A tryptophan on a strand stood out in a binding site otherwise made of loops and short stretches of helix. It belonged to the target, a plasmid maintenance system killer protein from Rhodospirillales, and the binder was a helical minibinder of 92 residues.

Target sequence: MINTYKNAKTRKVHETGEPKGSKGLDGERAARVLDILDAADGLNALPVLASYRVHKLKGDRDGQWSITVNLPWTVCFMPTDQGWDDVEITDYHKG

Starting binder sequence: MTLEDVMKEAKKYIKDEEELEYVENAYELVKIHHGGNEEKGLEAAQLFVEAYKLTGKIDKAFEAYDAAILYFLETGNFEESKKIIEEAAKKL

Here is the predicted structure of the unmutated complex.
């Protein structure tokens, strides 16, 4: 379950499927990835297909995880005991 | 066998440091799906290395691996999963 979005743009992409100024973002795929994340009960429910590139992040985003929408665009999020915090669509790929 | 052993084998076929991280990703994600089961994580990493070995390209390795990984999660059958990857790679 998504608890919080990092920014309003991420929330709007989830709600509408529109890329909202993120050049090259597949907004409909982003909304589907966010739906998958919202339905997941924990890390063990995240998609396993390698094409999603689900992995834990390091460095500046230590403690966060990412799911790929369409390169370079990813969804980053912070796992908690009660869902996902700071859910953000970004073109971050370190990690 | 350890993750380090799998990574040593992976480096024979995968030269790009970012692409090598996907071997570790396969290990971590499958291990999490199996309650921390080390052997299942290691086997998933080996399946990814096999997919890359057979296809030579990261995008095709993803396709070959993805043909088998759900079967592997359901059955735990490493040898049959490997055969599925081999068959998928022939079509790519």
């Amino acid at each position: 379950m998504i608890n919080t979005y990092k920014n309003a743009k991420t929330r709007k992409v989830h709600e509408t499927g529109e890329p909202k100024g993120s050049k090259g973002l597949d907004g409909e795929r982003a909304a589907r990835v966010l739906d998958i994340l919202d339905a997941a009960d924990g890390l063990n429910a995240l998609p396993v297909l390698a094409s999603y590139r689900v992995h834990k992040l390091k460095g500046d985003r230590d403690g966060q995880w990412s799911i790929t929408v369409n390169l370079p665009w990813t969804v980053c999020f912070m796992p908690t005991d009660q869902g996902w915090d700071d859910v953000e669509i970004t073109d971050y790929h370190k990690g | 066998m350890t993750l380090e052993d799998v990574m040593k084998e992976a480096k024979k076929y995968i030269k790009d440091e970012e692409e090598l991280e996907y071997v570790e990703n396969a290990y971590e994600l499958v291990k999490i799906h199996h309650g921390g089961n080390e052997e299942k994580g290691l086997e998933a990493a080996q399946l990814f290395v096999e997919a890359y070995k057979l296809t030579g390209k990261i995008d095709k390795a993803f396709e070959a691996y993805d043909a088998a990984i759900l079967y592997f999660l359901e059955t735990g059958n490493f040898e049959e999963s490997k055969k599925i990857i081999e068959e998928a790679a022939k079509k790519l």

The binder's helix 2 lay against target L43 through L46, V48, R53 through H55, and the tryptophan, W65. Its helix 4 met the target's V48 to S51 stretch and R53. All structures and effects described here came from computation, and none from experiment. Each mutant was built on the best design so far, called the baseline, and compared with it. Mutations always refer to the binder.

## Mutant 1: F48M

F48M was predicted to be highly advantageous and became the baseline. This helix 3 position only grazed target A50, whether as phenylalanine or methionine, but binder I69 gained packing against target L49. The flexible methionine may have let neighboring helix 4 settle differently, although the contacts hardly explained so large a gain.

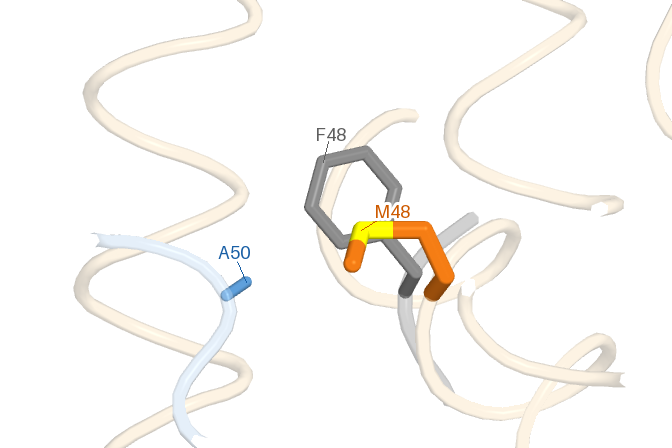
F48M near target A50, with the old side chain in gray, the new one in orange and target residues in blue. Here and below, any dashes link polar atoms that lie close in one sampled model; the text goes by what most predictions agree on, which may be fewer bonds.

## Mutant 2: H33R

H33R was predicted to be harmless, with no real gain, and was not kept. The histidine had hydrogen bonded to the backbone of target N44. The arginine bonded to the L46 backbone instead and packed on V48, while binder I69 lost touch with target L49. The gains and losses apparently balanced.

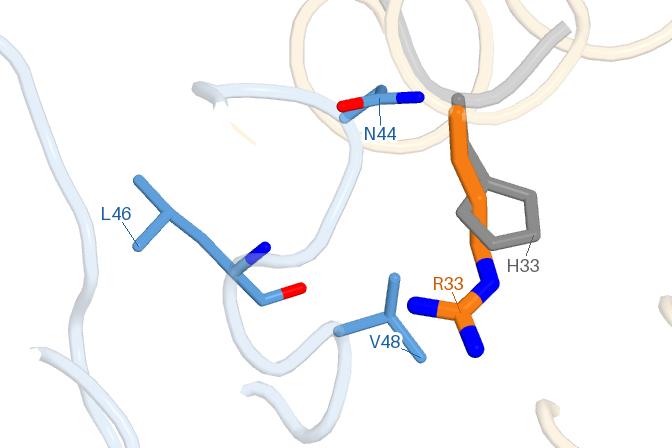
H33R with target N44, L46 and V48.

## Mutant 3: H34L and E63K

Together, H34L and E63K were expected to help, and both entered the baseline. Neither position, in helices 2 and 4 respectively, touched the target steadily before or after. The contacts left the gain unexplained, and neither mutation could be credited alone.

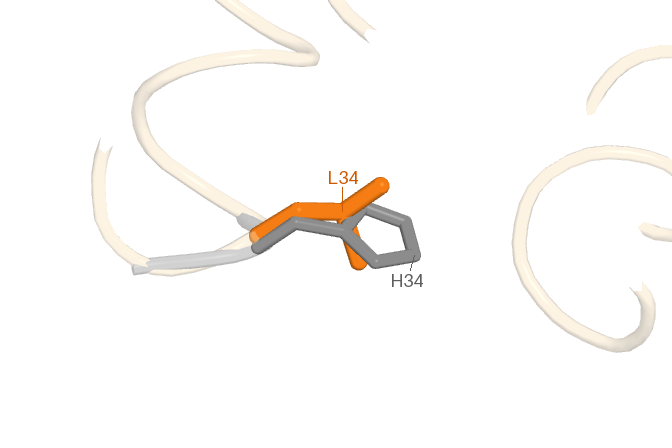
H34L, with no target residue close enough to be drawn.

## Mutant 4: N25E and I69D

The combination of N25E and I69D was predicted to be very harmful and was dropped. Binder position 25 still packed on target H55, and E25 and E21 both formed salt bridges with target R53. However, binder D59 and F62 lost their hold on that arginine. On helix 4, D69 lay against target V48 where the isoleucine had packed on L49, and binder L70 also lost L49. Placing a charge against this nonpolar loop was plausibly costly, and the new salt bridges did not rescue the design.

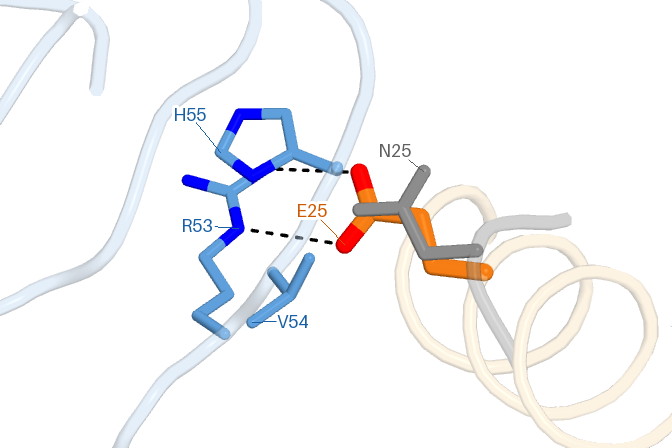
N25E with target R53, V54 and H55.

## Mutant 5: N25S and D66E

N25S with D66E was expected to hurt badly and was discarded. Binder N25 had rested on target H55, while D66 had packed on L49 and A50 and hydrogen bonded to S51 and the backbone of A50 and S51. The mutant could not be placed reliably on the target. Glutamate keeps the charge but reaches farther, which may have spoiled that geometry, though N25S could have contributed.

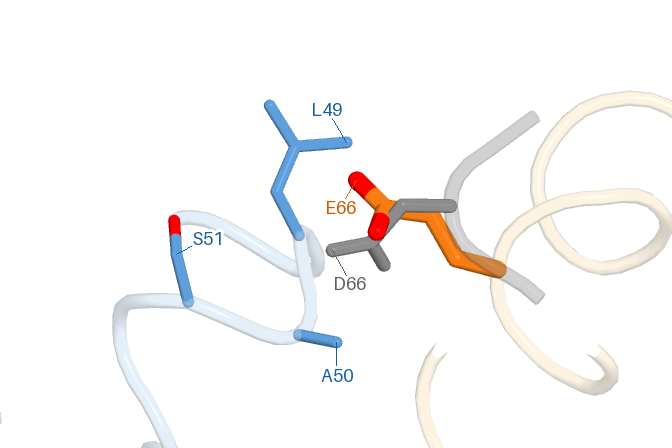
D66E with target L49, A50 and S51.

## Mutant 6: I32H

I32H was predicted to be damaging, so the isoleucine stayed. From helix 2 it had packed on target L43, N44 and W65. Histidine retained only L43, and binder L29 lost its packing on target V48. A flat, polar ring probably fitted this largely hydrophobic patch less well than a branched aliphatic chain.

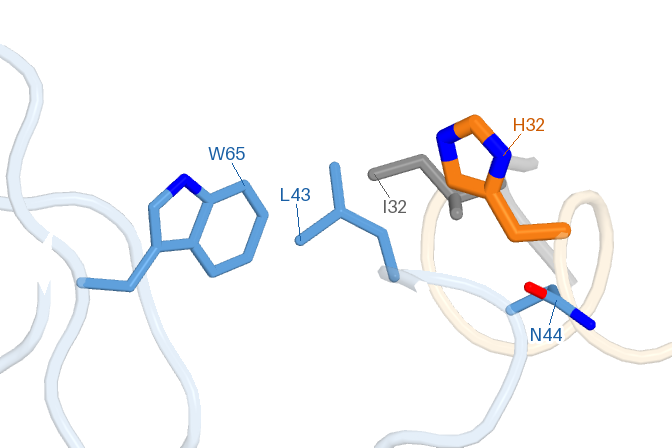
I32H with target L43, N44 and W65.

## Mutant 7: N25P and H33R

Pairing N25P with H33R was predicted to be helpful, and both were carried forward. Proline packed on target H55 as asparagine had. In this baseline H33 bonded to the backbone of both target N44 and L46; arginine preserved those bonds and the V48 contact but gave up packing on N44 and L46. Binder L29 also lost target V48, so the contacts offered no clear reason for the gain. H33R alone had been neutral, hinting at a role for proline, but that was on an earlier baseline.

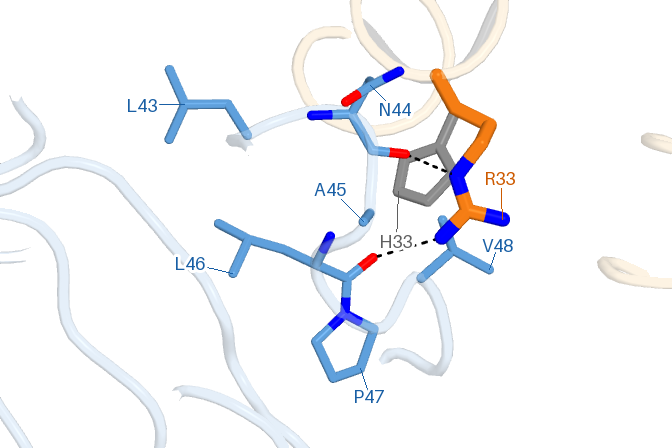
H33R with target residues L43 through V48.

## Mutant 8: D66R

D66R on its own was predicted to be severely damaging and was rejected. The aspartate's bonds to target A50 and S51 gave way to a model with no dependable binding arrangement. A short carboxylate is well suited to accepting hydrogen bonds from backbone amides and a serine hydroxyl, a role that a long, positive donor presumably could not fill.

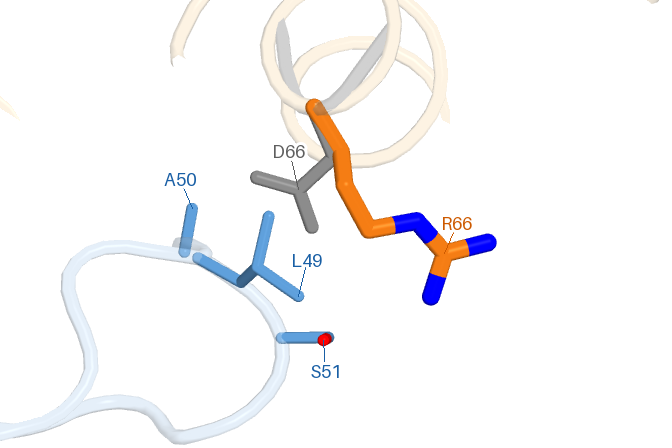
D66R laid onto the earlier design's pose, with target L49, A50 and S51.

## Mutant 9: E18D

E18D was predicted to be tolerated, without benefit, and the baseline stood. The glutamate in helix 2 had made no steady target contact, whereas aspartate formed a salt bridge with target K94. Ion pairs at an exposed rim compete with water, which may be why this one added nothing.

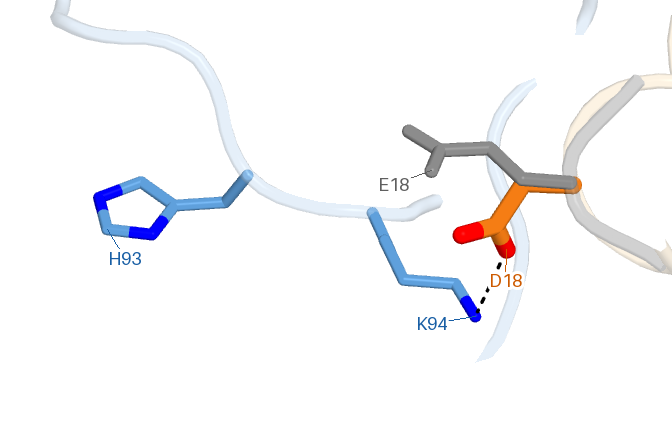
E18D with target H93 and K94.

## Mutant 10: E24S and F62W

E24S together with F62W was expected to hurt considerably, and neither was kept. Binder position 24 had no lasting target contact in either form. On helix 4, F62 had packed on target A50 and R53, but tryptophan held only A50, and binder I32 lost target W65. The larger ring was the likelier culprit, perhaps by shifting the binder, though it was not tested alone.

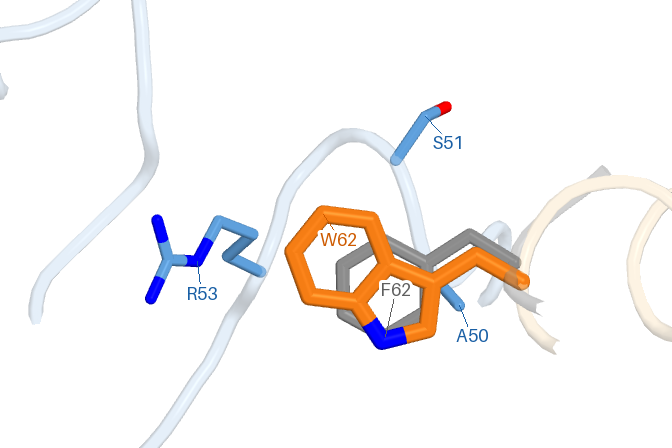
F62W with target A50, S51 and R53.

## Mutant 11: F62Q and D66E

F62Q plus D66E was predicted to be strongly harmful and was set aside. The mutations removed the ring lying on target A50 and R53 and lengthened the acid bonded to A50 and S51, and no trustworthy complex emerged. D66E was shared with mutant 5, making it a suspect without clearing F62Q.

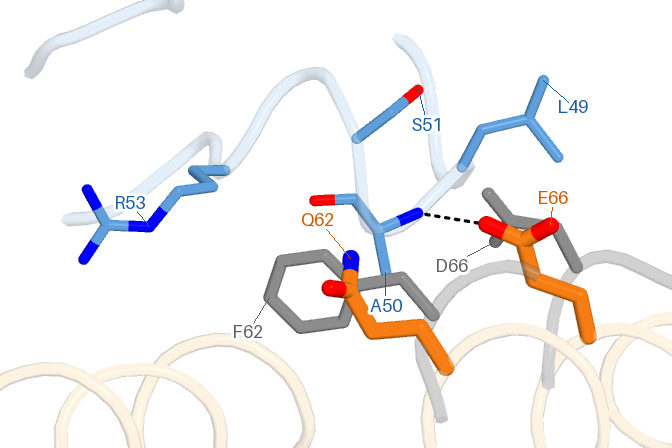
D66E and F62Q with target L49, A50, S51 and R53.

## Mutant 12: I32V and D66G

I32V and D66G were jointly predicted to be very damaging, leaving the baseline unchanged. The binder's placement became uncertain. Valine offered less bulk for target L43, N44 and W65, and glycine had no side chain to bond to A50 and S51. The latter seemed the greater loss, but their effects could not be separated.

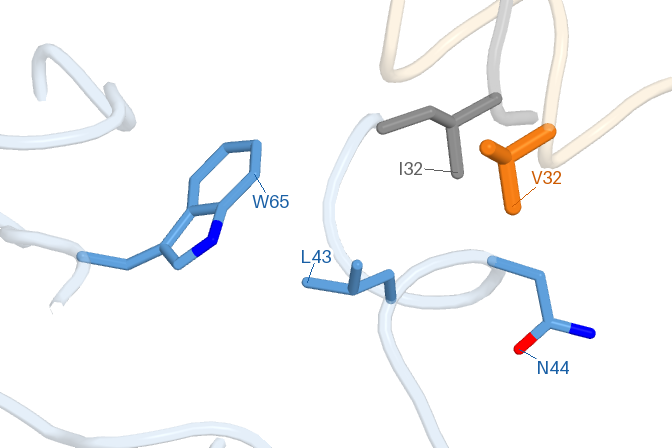
I32V with target L43, N44 and W65.

## Mutant 13: E21D and Y22N

E21D with Y22N was predicted to be harmless but no improvement, and was not adopted. Binder position 21 had no steady target contact either way. Y22 had packed on and hydrogen bonded to target R53, which asparagine merely brushed. The tyrosine's contacts therefore appeared dispensable.

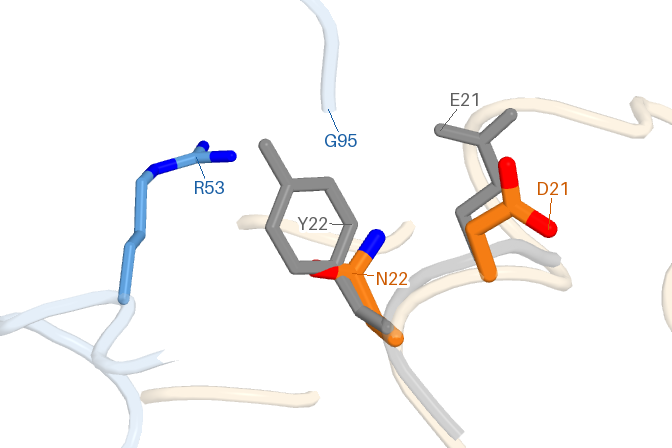
Y22N and E21D with target R53 and G95.

## Mutant 14: R33E and I69R

R33E combined with I69R was expected to hurt greatly and was abandoned. Binder R33 had bonded to the backbone of target N44 and L46, and both R33 and I69 had packed on V48. The mutant had no reliable placement. Glutamate cannot ordinarily donate hydrogen bonds to backbone carbonyls, and R69 brought charge to a nonpolar contact, so either might have been responsible.

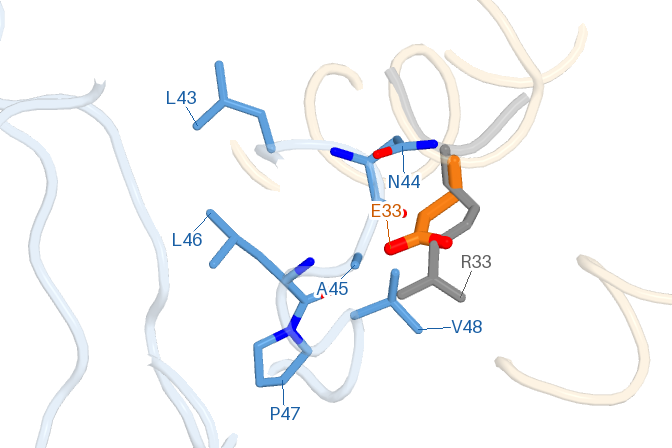
R33E laid onto the earlier design's pose, with target L43 through V48.

## Mutant 15: E28Y and D66M

The E28Y and D66M pair was predicted to be highly harmful and was not retained. Binder E28 had only skimmed target W65, and without a credible complex the tyrosine's fit there could not be judged. Methionine lacked the carboxylate that had engaged target A50 and S51, a plausible cause.

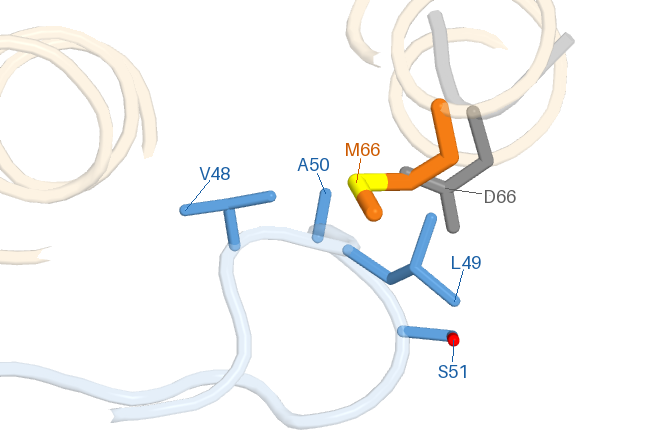
D66M laid onto the earlier design's pose, with target V48, L49, A50 and S51.

## Mutant 16: R33W and D66F

R33W alongside D66F was predicted to be severely harmful, and the baseline remained. Bulky aromatics replaced the side chains bonded to the target backbone at N44 and L46 and at A50 and S51. The binding geometry was left unresolved, probably through lost hydrogen bonds, crowding or both.

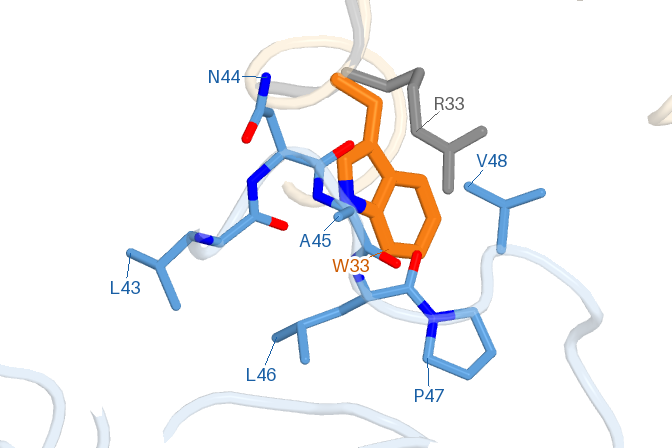
R33W laid onto the earlier design's pose, with target L43 through V48.

## Mutant 17: Y22H and L73V

Y22H with L73V was predicted to be advantageous and became the baseline. Histidine gave up the tyrosine's contacts with target R53, and valine on helix 4 only grazed target V48, where leucine had packed. These reduced contacts did not explain the gain, though they agreed with mutant 13 that Y22 was expendable.

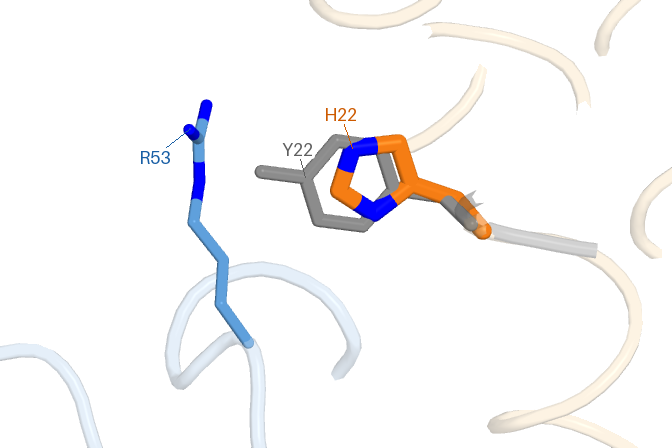
Y22H with target R53.

## Mutant 18: D66T and V73Y

D66T plus V73Y was expected to hurt substantially and was rejected. No convincing complex formed in the model. Threonine, although small and polar, probably could not reproduce the aspartate's bonds to target A50 and S51, and tyrosine may have crowded V48, which valine had scarcely reached.

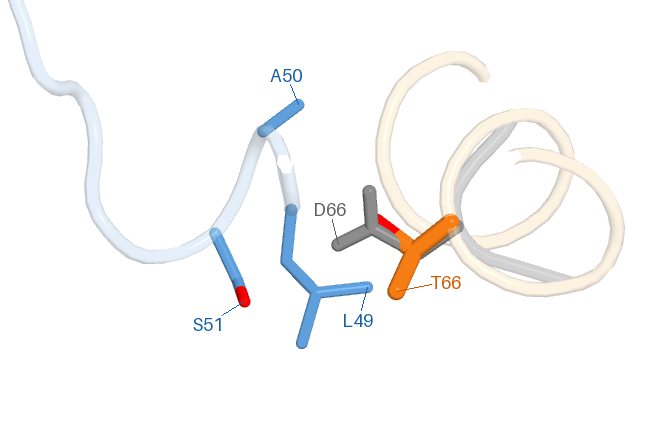
D66T laid onto the earlier design's pose, with target L49, A50 and S51.

## What the target wanted

The best design overall was mutant 17, carrying Y22H, N25P, H33R, H34L, F48M, E63K and L73V. It was predicted to be far better than the start, with a confidently modelled interface.

Final binder sequence: MTLEDVMKEAKKYIKDEEELEHVEPAYELVKIRLGGNEEKGLEAAQLMVEAYKLTGKIDKAFKAYDAAILYFVETGNFEESKKIIEEAAKKL

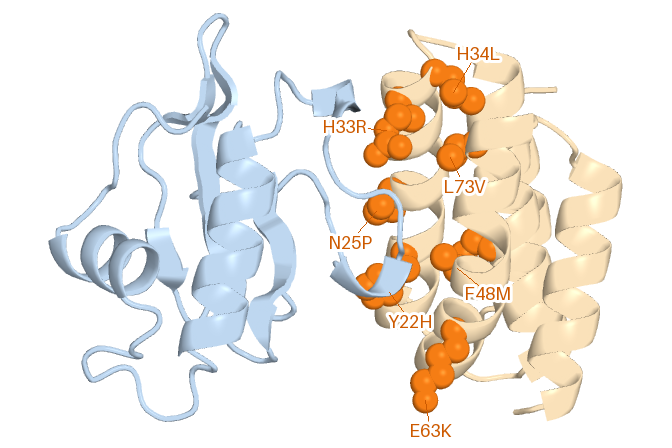
The final complex, with the target in pale blue, the binder in pale orange and side chains that differ from the start as orange spheres.

Above all, the predictions favored aspartate at binder position 66, hydrogen bonded to target A50 and S51. Every mutant that replaced it fared far worse, even with glutamate, though only D66R was tested alone. Around it they favored nonpolar packing: binder I69 and L70 against the target's V48 and L49, binder Y65 on A50, and binder F62 on A50 and R53, with D59 supplying a salt bridge to that arginine.

On helix 2, they favored isoleucine at 32 against target L43, N44 and W65, and a hydrogen bond donor at 33, histidine or arginine, for the N44 and L46 backbone. Proline at 25 sat well on target H55. Behind the interface, methionine was preferred to phenylalanine at binder position 48.

The changes to avoid were replacing D66, putting histidine at 32 and, on the evidence of paired mutations only, adding charge at 69 or exchanging F62. New salt bridges at the rim brought no evident predicted benefit.